Side-chain changes in a minibinder modeled against a bacterial DUF3368 protein

The target was a bacterial DUF3368 domain-containing protein, and the sequence used may represent one domain of it. The site comprised a largely hydrophobic helical stretch near the N terminus and a more highly charged group of residues from the C-terminal part of the chain.

Target sequence: MIIVSDTGPLAYLVAIDIADCLPQLYGQVFIPPTVLAELRHERSPAAAWASRPPPWLEVAAPRSIPADLSLDPGEREAIALALELGAERLLMDERQGREAAQALGLKVVEHWR

Starting minibinder, 69 residues: MSKKKKFKKKLVKKFKEYRKDPRARSSLIAFLMENSGSSEDTAEMFLDLLEDAVDDNFTEETLERILRR

Structure prediction before any mutation:
């Protein structure tokens, strides 16, 4: 199973020290380069972790990004990458990003209540 | 020993309680928020990730083993 993660969900998992469950649960975990840069930001709770990322974390840039998305760059890249890889799940915790991804046929890990 | 190991042990226990009794959902969400400083939306996304993994790919026993390590 292939998944793509945005910054927020991965930073959370790192902060509570369970990010290593992702490859056990899903197998292949991808992030775009912009998400890696955000995780490495000095004020990120994941900065130390992201400076020496685990070998299971795959970083890949999408070849193209849908032009019609009114989202932050990291979110747009994560959606584009998930579409190109045929990712079975996208981890994204911001509402507008989740809605855009769902409209494009991606399965987003989300709470719907 | 470590704070992280204690957190993982408590997480496994609370997740099992929730799986047996859905009324424990709010307690589990509060636990996740308290131990990370995260928003409720982020904590709920993580709970959905755990449920997705258990229902689709793993038994609850396998997830318990991974989280305790």
């Amino acid at each position: 199973m292939i998944i793509v993660s945005d910054t927020g969900p991965l930073a959370y998992l790192v902060a509570i020290d369970i990010a290593d469950c992702l490859p056990q649960l899903y197998g292949q975990v991808f992030i775009p380069p912009t998400v890696l840069a955000e995780l490495r930001h000095e004020r990120s709770p994941a900065a130390a972790w992201a400076s020496r990322p685990p070998p299971w974390l795959e970083v890949a840039a999408p070849r193209s990004i849908p032009a019609d998305l009114s989202l932050d760059p990291g979110e747009r890249e994560a959606i584009a990458l998930a579409l190109e890889l045929g990712a079975e799940r996208l981890l994204m915790d911001e509402r507008q990003g989740r809605e855009a991804a769902q409209a494009l046929g991606l399965k987003v890990v989300e709470h719907w209540r | 020993m470590s704070k992280k190991k204690k957190f993982k042990k408590k997480l496994v226990k609370k997740f099992k309680e929730y799986r047996k009794d859905p009324r424990a959902r709010s307690s589990l969400i509060a636990f996740l928020m308290e131990n990370s400083g995260s928003s409720e939306d982020t904590a709920e996304m993580f709970l959905d990730l755990l449920e997705d993994a258990v229902d689709d790919n793993f038994t609850e026993e396998t997830l318990e083993r991974i989280l305790r390590r």

All effects on binding described here were predicted from computed structures, and neither the structures nor the effects were measured. Each variant was made from, and compared with, the best design up to that point, called the working design. Changes always refer to binder residues, and target residues are identified as such.

1. With Ser36→Gly/Glu64→Ala/Leu67→Ile applied, binding was expected to strengthen. The starting design could not be placed reliably on the target, whereas in this variant Gly36 in helix 2 grazed target Tyr12 and Ile16. In helix 4, Ile67 lightly touched target Ile18 and Cys21, and Ala64 made no consistent contact. These sparse contacts did not show which change mattered. The variant became the working design.

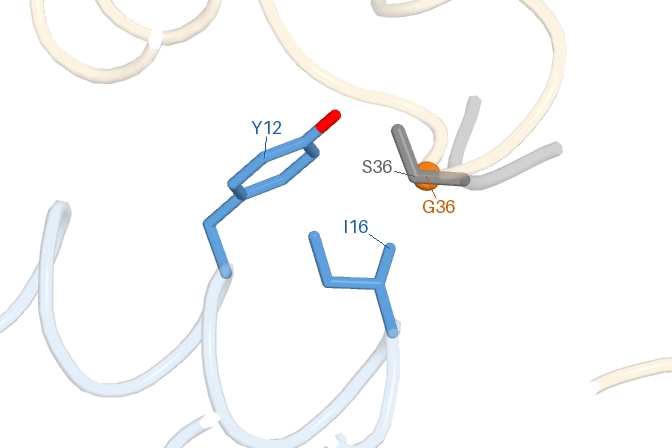
Ser36→Gly beside target Tyr12 and Ile16, with the old side chain in gray, the new in orange and target residues in blue. Dashes in these pictures mark polar contacts in a single prediction; only those that persist from model to model count as bonds in the text.

2. In our computational screen, Gly36→Val/Phe46→Val/Ala53→Leu was predicted to weaken binding. Phe46 in helix 3 had lain against target Tyr12, Leu13, Ile16 and Ile18, whereas valine reached only Tyr12. Val36 packed against target Tyr12 and Ile16, and Leu53 extended to target Tyr26, but hydrogen bonds to target Asp93 and Tyr26 disappeared elsewhere. The added packing may not have compensated for removing the aromatic ring from a hydrophobic patch. The changes were discarded.

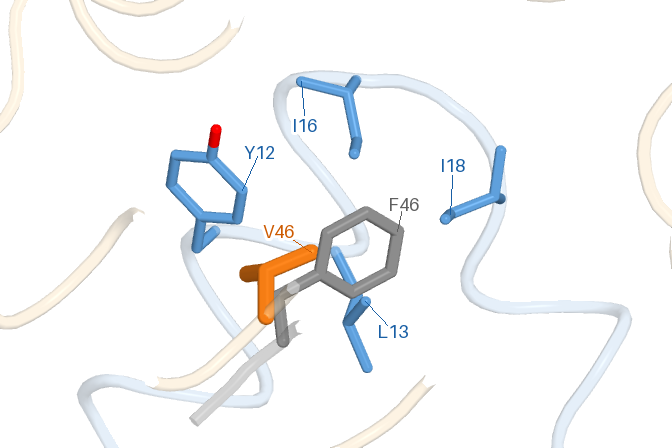
Phe46→Val with target Tyr12, Leu13, Ile16 and Ile18.

3. Modeling suggested that Asp41→Ala/Leu63→Glu/Ile67→Leu greatly loosened binding relative to the working design. Asp41 had brushed target Asp93 and Arg95, Leu63 target Leu25, and Ile67 target Ile18 and Cys21. The variant had no dependable binding orientation. A carboxylate at the hydrophobic position 63 may have disturbed helix 4, although that change was not isolated. None of the changes was kept.

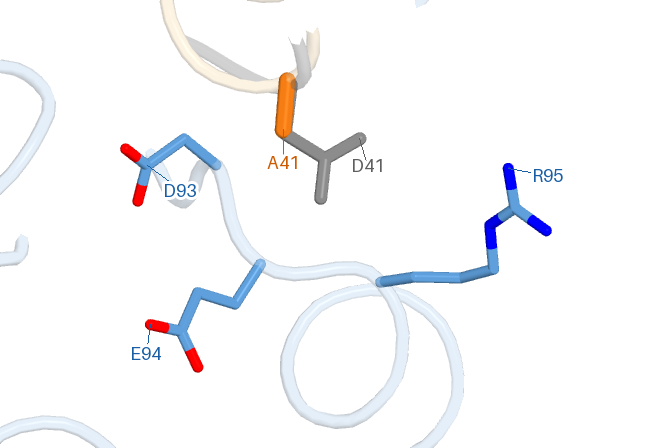
Asp41→Ala, with the variant superimposed on the earlier design's pose, near target Asp93, Glu94 and Arg95.

4. Applying Ser38→Ala/Met45→Trp/Arg69→Gln was expected to strengthen contact with the target. Met45 in helix 3 had rested on target Pro9 and Asp93, and tryptophan additionally reached target Leu13 and Leu91. Ala38 preserved the packing against target Tyr12, and Gln69 the hydrogen bond to target Gln24. Nearby, binder Leu49 exchanged target Leu91 for Leu13 and Val109. Wider hydrophobic coverage by the indole was a plausible but unproven cause. All three changes were carried forward.

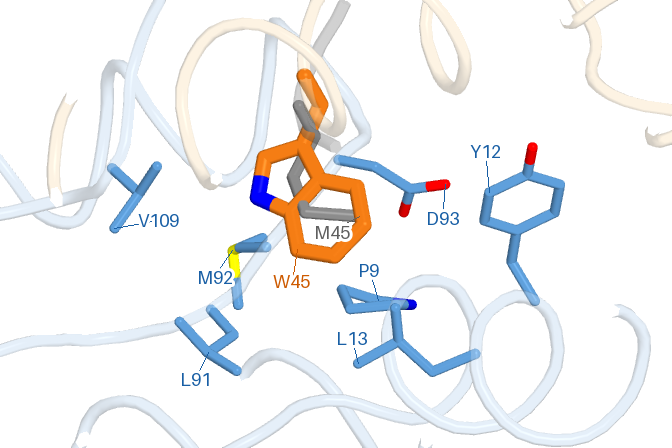
Met45→Trp among target Pro9, Tyr12, Leu13, Leu91, Met92, Asp93 and Val109.

5. The screen predicted that Ala38→Gly/Asp52→Phe/Asp56→Gly would weaken binding substantially. Asp52 in helix 3 and Asp56 in the following loop had both formed salt bridges with target Arg89, and Asp52 had also hydrogen-bonded to target Tyr26. Phe52 only skimmed those residues, Gly56 lost steady contact, and Gly38 retained little contact with target Tyr12. Depriving the arginine of its acidic partners probably contributed. The variant was set aside.

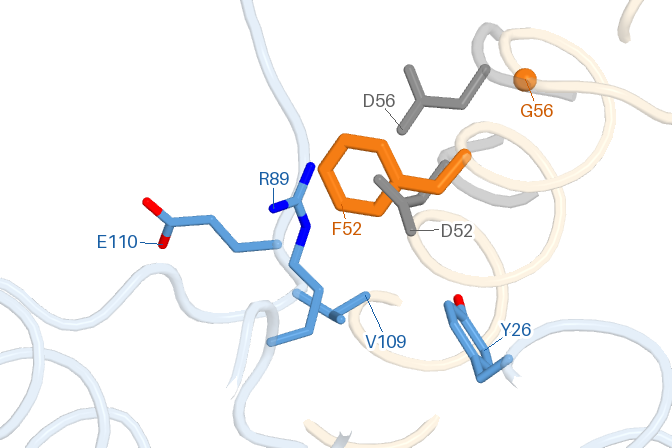
Asp52→Phe/Asp56→Gly with target Tyr26, Arg89, Val109 and Glu110.

6. The modeled complex suggested that Leu49→Phe tightened binding. Leucine at this helix 3 position had contacted target Leu13, Tyr26 and Val109. Phenylalanine gave up Val109 but extended to target Cys21, Leu22 and Leu25, apparently filling the hydrophobic hollow more completely. Binder Asp48 also gained a salt bridge to target Arg98, while Asp52 lost its hydrogen bond to target Tyr26. Because it was made alone, the change could be credited with the gain, and it was retained.

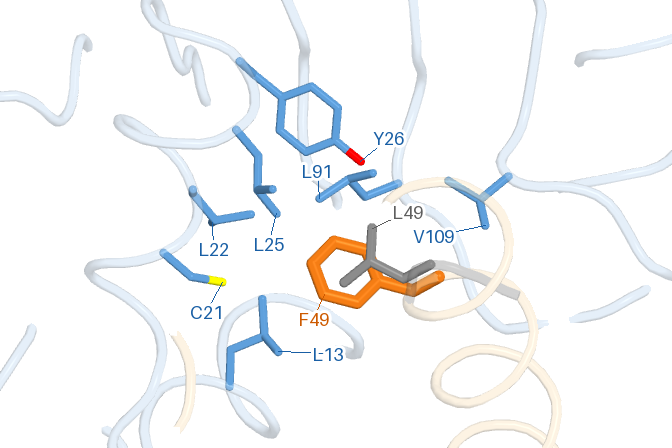
Leu49→Phe among target Leu13, Cys21, Leu22, Leu25, Tyr26, Leu91 and Val109.

7. With Asp55→Asn applied, binding was expected to remain about the same. Neither side chain made persistent contact with the target from this position at the end of helix 3, which may explain why removing the charge mattered little. The working design kept Asp55.

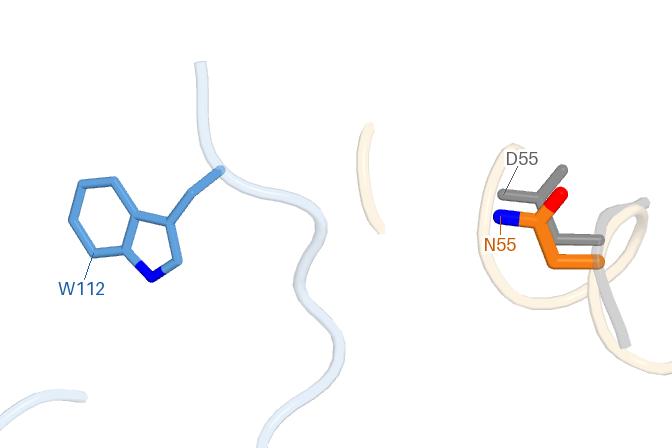
Asp55→Asn with target Trp112.

8. In the screen, Phe7→Ala/Glu51→Phe/Leu63→Asn was predicted to weaken binding severely. Phe7 in helix 1 had packed against target Ile16 and Leu63 had grazed target Leu25, while Glu51 had no regular partner on the target. The variant could not be positioned with confidence. Removing the hydrophobic side chains at 7 and 63 may have compromised the helical bundle as well as the interface. The changes were dropped.

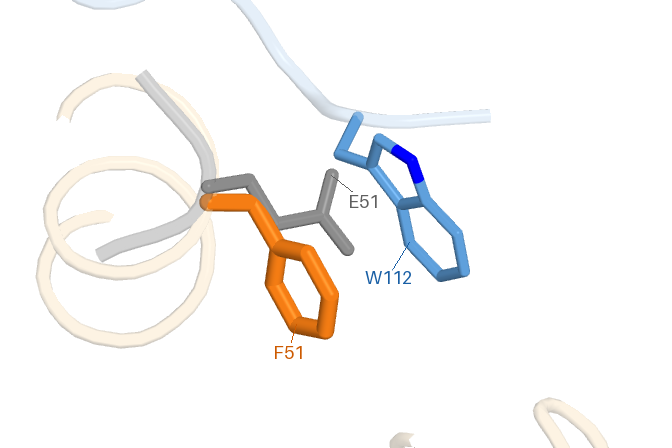
Glu51→Phe with target Trp112.

9. The model indicated that Lys8→Arg/Glu51→Leu/Phe58→His tightened binding relative to the working design. Arg8 in helix 1 kept the salt bridge to target Asp17 and the packing against target Ile18, but its hydrogen bond moved from the backbone of target Asp17 to that of Ile16. Binder Lys4 left target Asp17 and bonded to the backbone of target Ala15. His58 lay on target Leu25 as phenylalanine had, and position 51 still lacked steady contact. The rearranged hydrogen bonds may have helped, but the contributions could not be separated. All three changes were adopted.

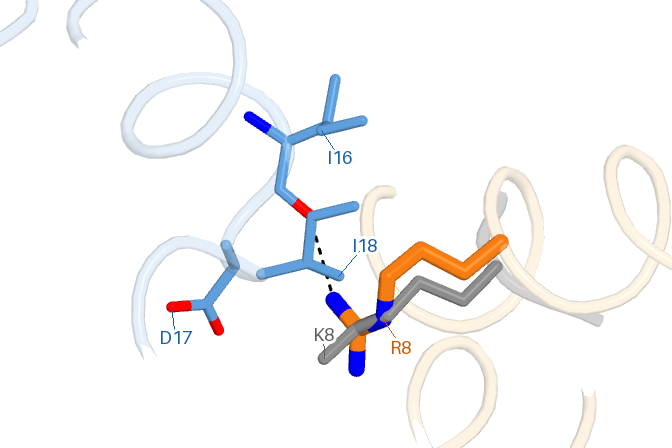
Lys8→Arg with target Ile16, Asp17 and Ile18.

10. When Gly36→Ser/Phe46→Leu/Asp55→Asn was applied, binding was expected to weaken. Leu46 held target Tyr12 and Ile16 but no longer reached Leu13 or Ile18. Ser36 brushed only target Ile16, and Asn55 remained unengaged. Binder Lys4, Arg8 and Thr42 lost hydrogen bonds, although Trp45 gained one to the backbone of target Met92. As in variant 2, a smaller residue at 46 seemed to cover the patch less well, with the caveat that both variants also replaced Gly36. The working design was unchanged.

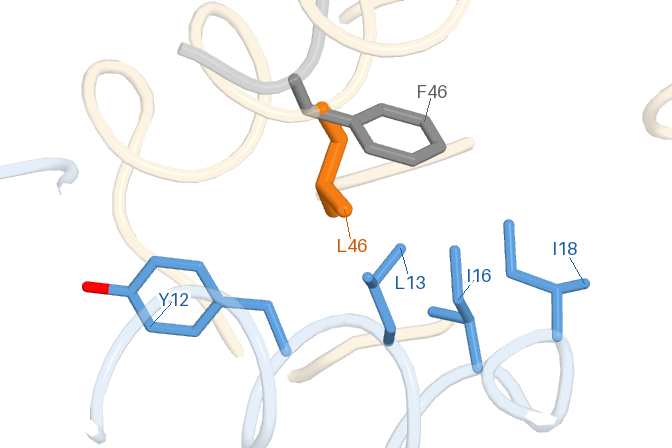
Phe46→Leu with target Tyr12, Leu13, Ile16 and Ile18.

11. Our screen predicted weaker binding for Lys5→Gln. Neither residue at this helix 1 position contacted the target consistently, yet packing was lost between Arg8 and target Ile18 and between Ile66 and target Gln24. The local contacts did not explain this apparently indirect effect. Lys5 was kept.

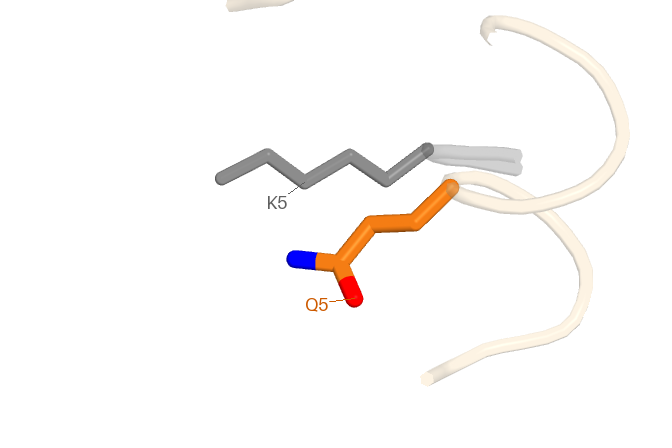
Lys5→Gln, with no target residue close enough to be drawn.

12. The modeled complex suggested that Arg8→Lys/Asp55→Asn/His58→Val left binding essentially unchanged. Lys8 maintained the salt bridge to target Asp17 and bonded again to that residue's backbone, while Lys4 lost its bond to target Ala15. Val58 still rested on target Leu25, Asn55 had no steady partner, and Gln69 regained a hydrogen bond to target Gln24. Either long basic residue therefore seemed acceptable at position 8, which cautioned against crediting arginine alone in variant 9. The changes were not adopted.

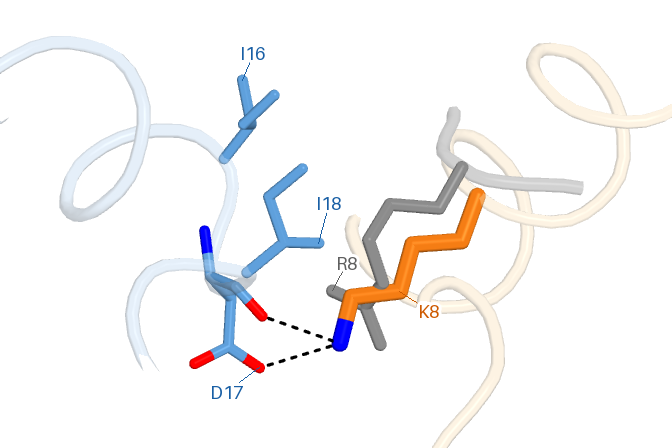
Arg8→Lys with target Ile16, Asp17 and Ile18.

13. With Arg25→Leu/Phe49→Asn/Ile67→Pro applied, binding was expected to weaken greatly. No reliable arrangement of the complex emerged. Arg25 had made no steady contact and Ile67 had only grazed target Ile18, but Phe49 had occupied the hollow around target Leu13, Leu22 and Leu25. A small polar amide would suit that surface poorly, and proline could also have disrupted helix 4. The variant was discarded.

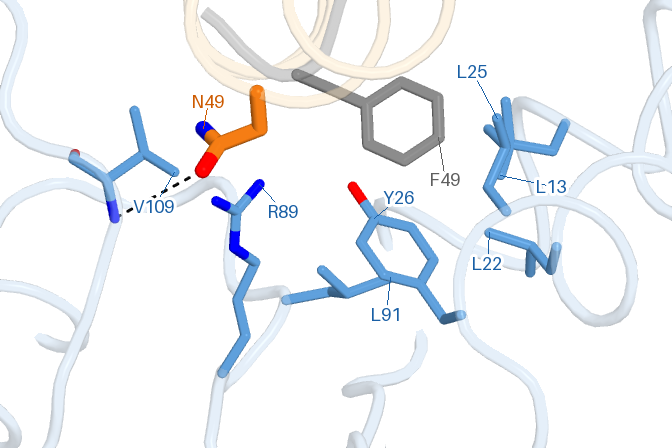
Phe49→Asn among target Leu13, Leu22, Leu25, Tyr26, Arg89, Leu91 and Val109.

14. In the screen, Asp48→Ile/Phe49→Ala/Asp52→Met was predicted to weaken binding markedly. Ile48 still packed against target Val109 and Glu110 but lacked aspartate's salt bridge to target Arg98 and hydrogen bond to the backbone of target His111. Met52 lay against target Arg89 without pairing with its charge, and Ala49 scarcely reached target Tyr26 and Val109. Helix 3 thus lost both charge pairing and hydrophobic bulk, and either could have been responsible. The changes were not kept.

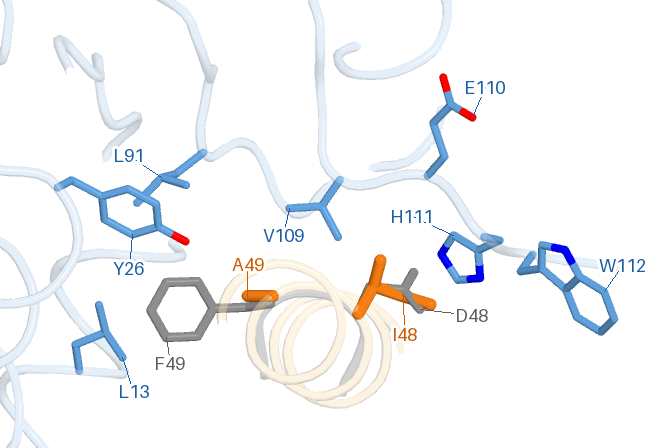
Asp48→Ile/Phe49→Ala with target Leu13, Tyr26, Leu91 and Val109 through Trp112.

15. Modeling suggested that Arg8→Asn/Glu44→Arg/Leu63→Phe loosened binding considerably. The short, neutral Asn8 merely brushed target Ile16, losing the backbone hydrogen bond and the salt bridge to target Asp17. Glu44 had lightly touched target Arg95, whereas Arg44 made no stable contact, possibly because like charges repel. Phe63 failed to preserve leucine's packing against target Leu25, so hydrophobicity alone seemed insufficient there. The working design stood.

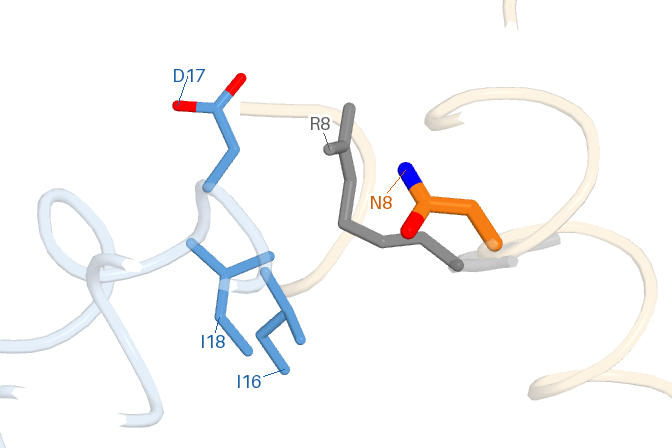
Arg8→Asn with target Ile16, Asp17 and Ile18.

16. When Asp55→Asn was applied alone to the current working design, binding was expected to persist largely unchanged. As in variant 7, neither the acid nor the amide engaged the target steadily, consistent with a position outside the interface. Asp55 stayed in place.

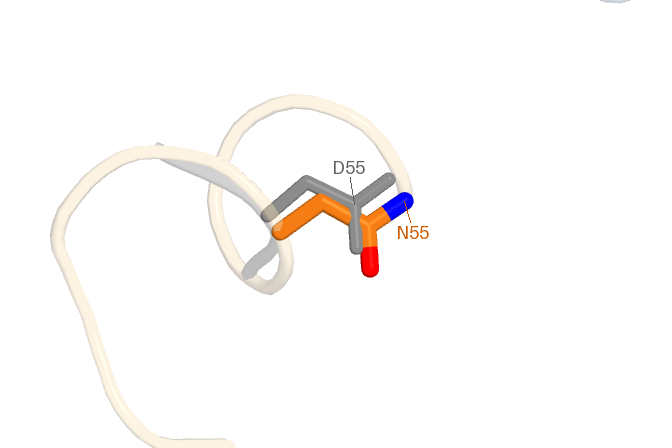
Asp55→Asn, with no target residue near enough to be shown.

17. The screen predicted that Thr59→Ser would leave binding about the same. This loop position had no lasting target contact before or after, so the methyl group of threonine presumably added little to the interface. The change was not carried forward.

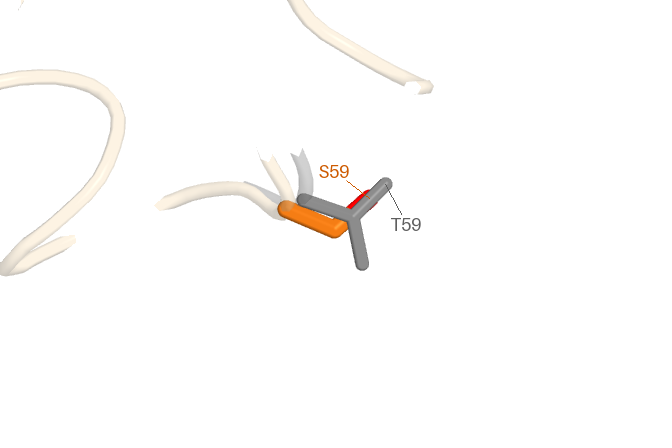
Thr59→Ser, with no target residue within drawing range.

18. The modeled complex suggested that Lys4→Met/Arg8→Val/Asp48→His greatly loosened binding. Met4 packed against target Ala15 and Ile16 in place of the backbone hydrogen bond, and Val8 only skimmed target Ile16 and Ile18, with no salt bridge to target Asp17. His48 made glancing contact with target Val109 and His111, losing the bond to the latter's backbone and the salt bridge to target Arg98. The combined loss of polar anchors on helices 1 and 3 probably accounted for the result. The variant was set aside.

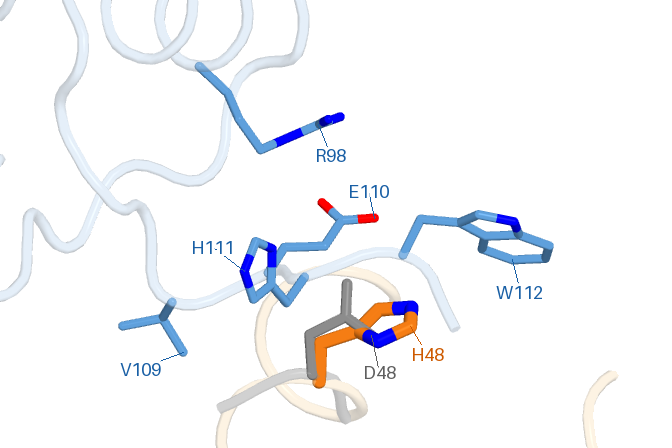
Asp48→His with target Arg98, Val109, Glu110, His111 and Trp112.

19. With Ile66→Leu applied, binding was expected to stay much as it was. Isoleucine in helix 4 had packed against target Cys21 and Gln24, whereas leucine settled on target Leu25. The isomers apparently offered comparable packing on adjacent parts of the surface. Ile66 was retained.

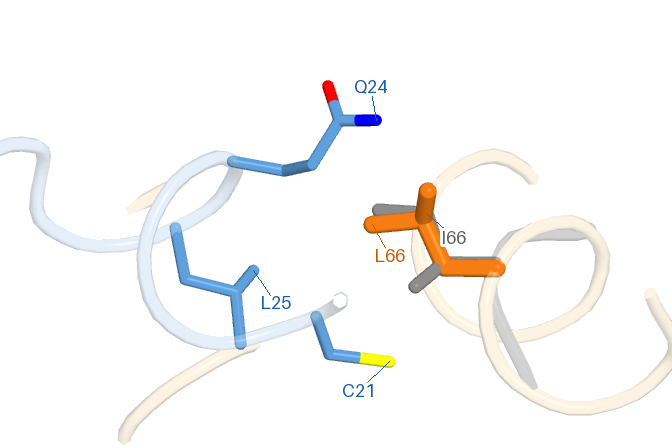
Ile66→Leu with target Cys21, Gln24 and Leu25.

The best design overall was variant 9, which carried Lys8→Arg/Ser36→Gly/Ser38→Ala/Met45→Trp/Leu49→Phe/Glu51→Leu/Phe58→His/Glu64→Ala/Leu67→Ile/Arg69→Gln. It was predicted to bind far better than the starting design, and its interface was modeled with confidence.

Final sequence: MSKKKKFRKKLVKKFKEYRKDPRARSSLIAFLMENGGASEDTAEWFLDFLLDAVDDNHTEETLARIIRQ

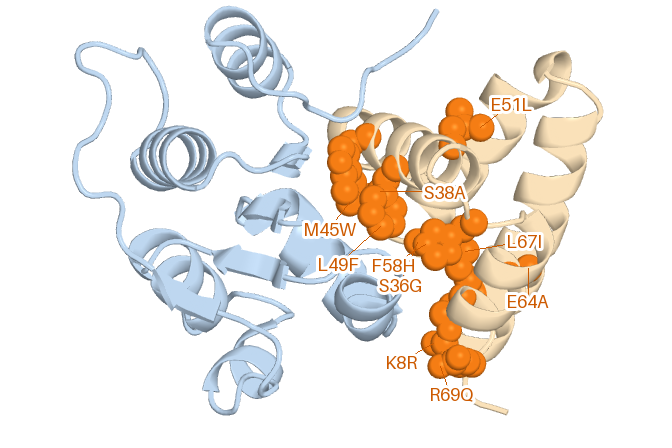
The final complex, with the target in pale blue, the binder in pale orange and side chains that differ from the start as orange spheres.

The predictions favored a binder that presented large aromatic side chains from helix 3 to the target's hydrophobic surface. Trp45 covered target Pro9, Leu13 and Leu91, Phe46 covered target Tyr12, Leu13, Ile16 and Ile18, and Phe49 lay among target Leu13, Cys21, Leu22, Leu25 and Tyr26. Only the benefit of Phe49 was shown in isolation. Supporting contacts came from Phe7 on target Ile16, Ala38 on target Tyr12, Ile66 on target Cys21 and Gln24, and Ala53, His58 and Leu63 around target Leu25.

Around this center, the predictions favored complementary charges and hydrogen bonds. Aspartate at 48 paired with target Arg98, aspartates at 52 and 56 with target Arg89, and arginine or lysine at 8 with target Asp17. Thr42 bonded to target Asp93, and Lys4 to the backbone of target Ala15.

Predicted binding was poorer in variants that shrank Phe7, Phe46 or Phe49, removed the paired charges, replaced Leu63 or put proline in helix 4, although each of these changes came with others. Lysine was also preferred to glutamine at position 5, despite having no steady target contact. Positions 55, 58, 59 and 66 tolerated the replacements tried.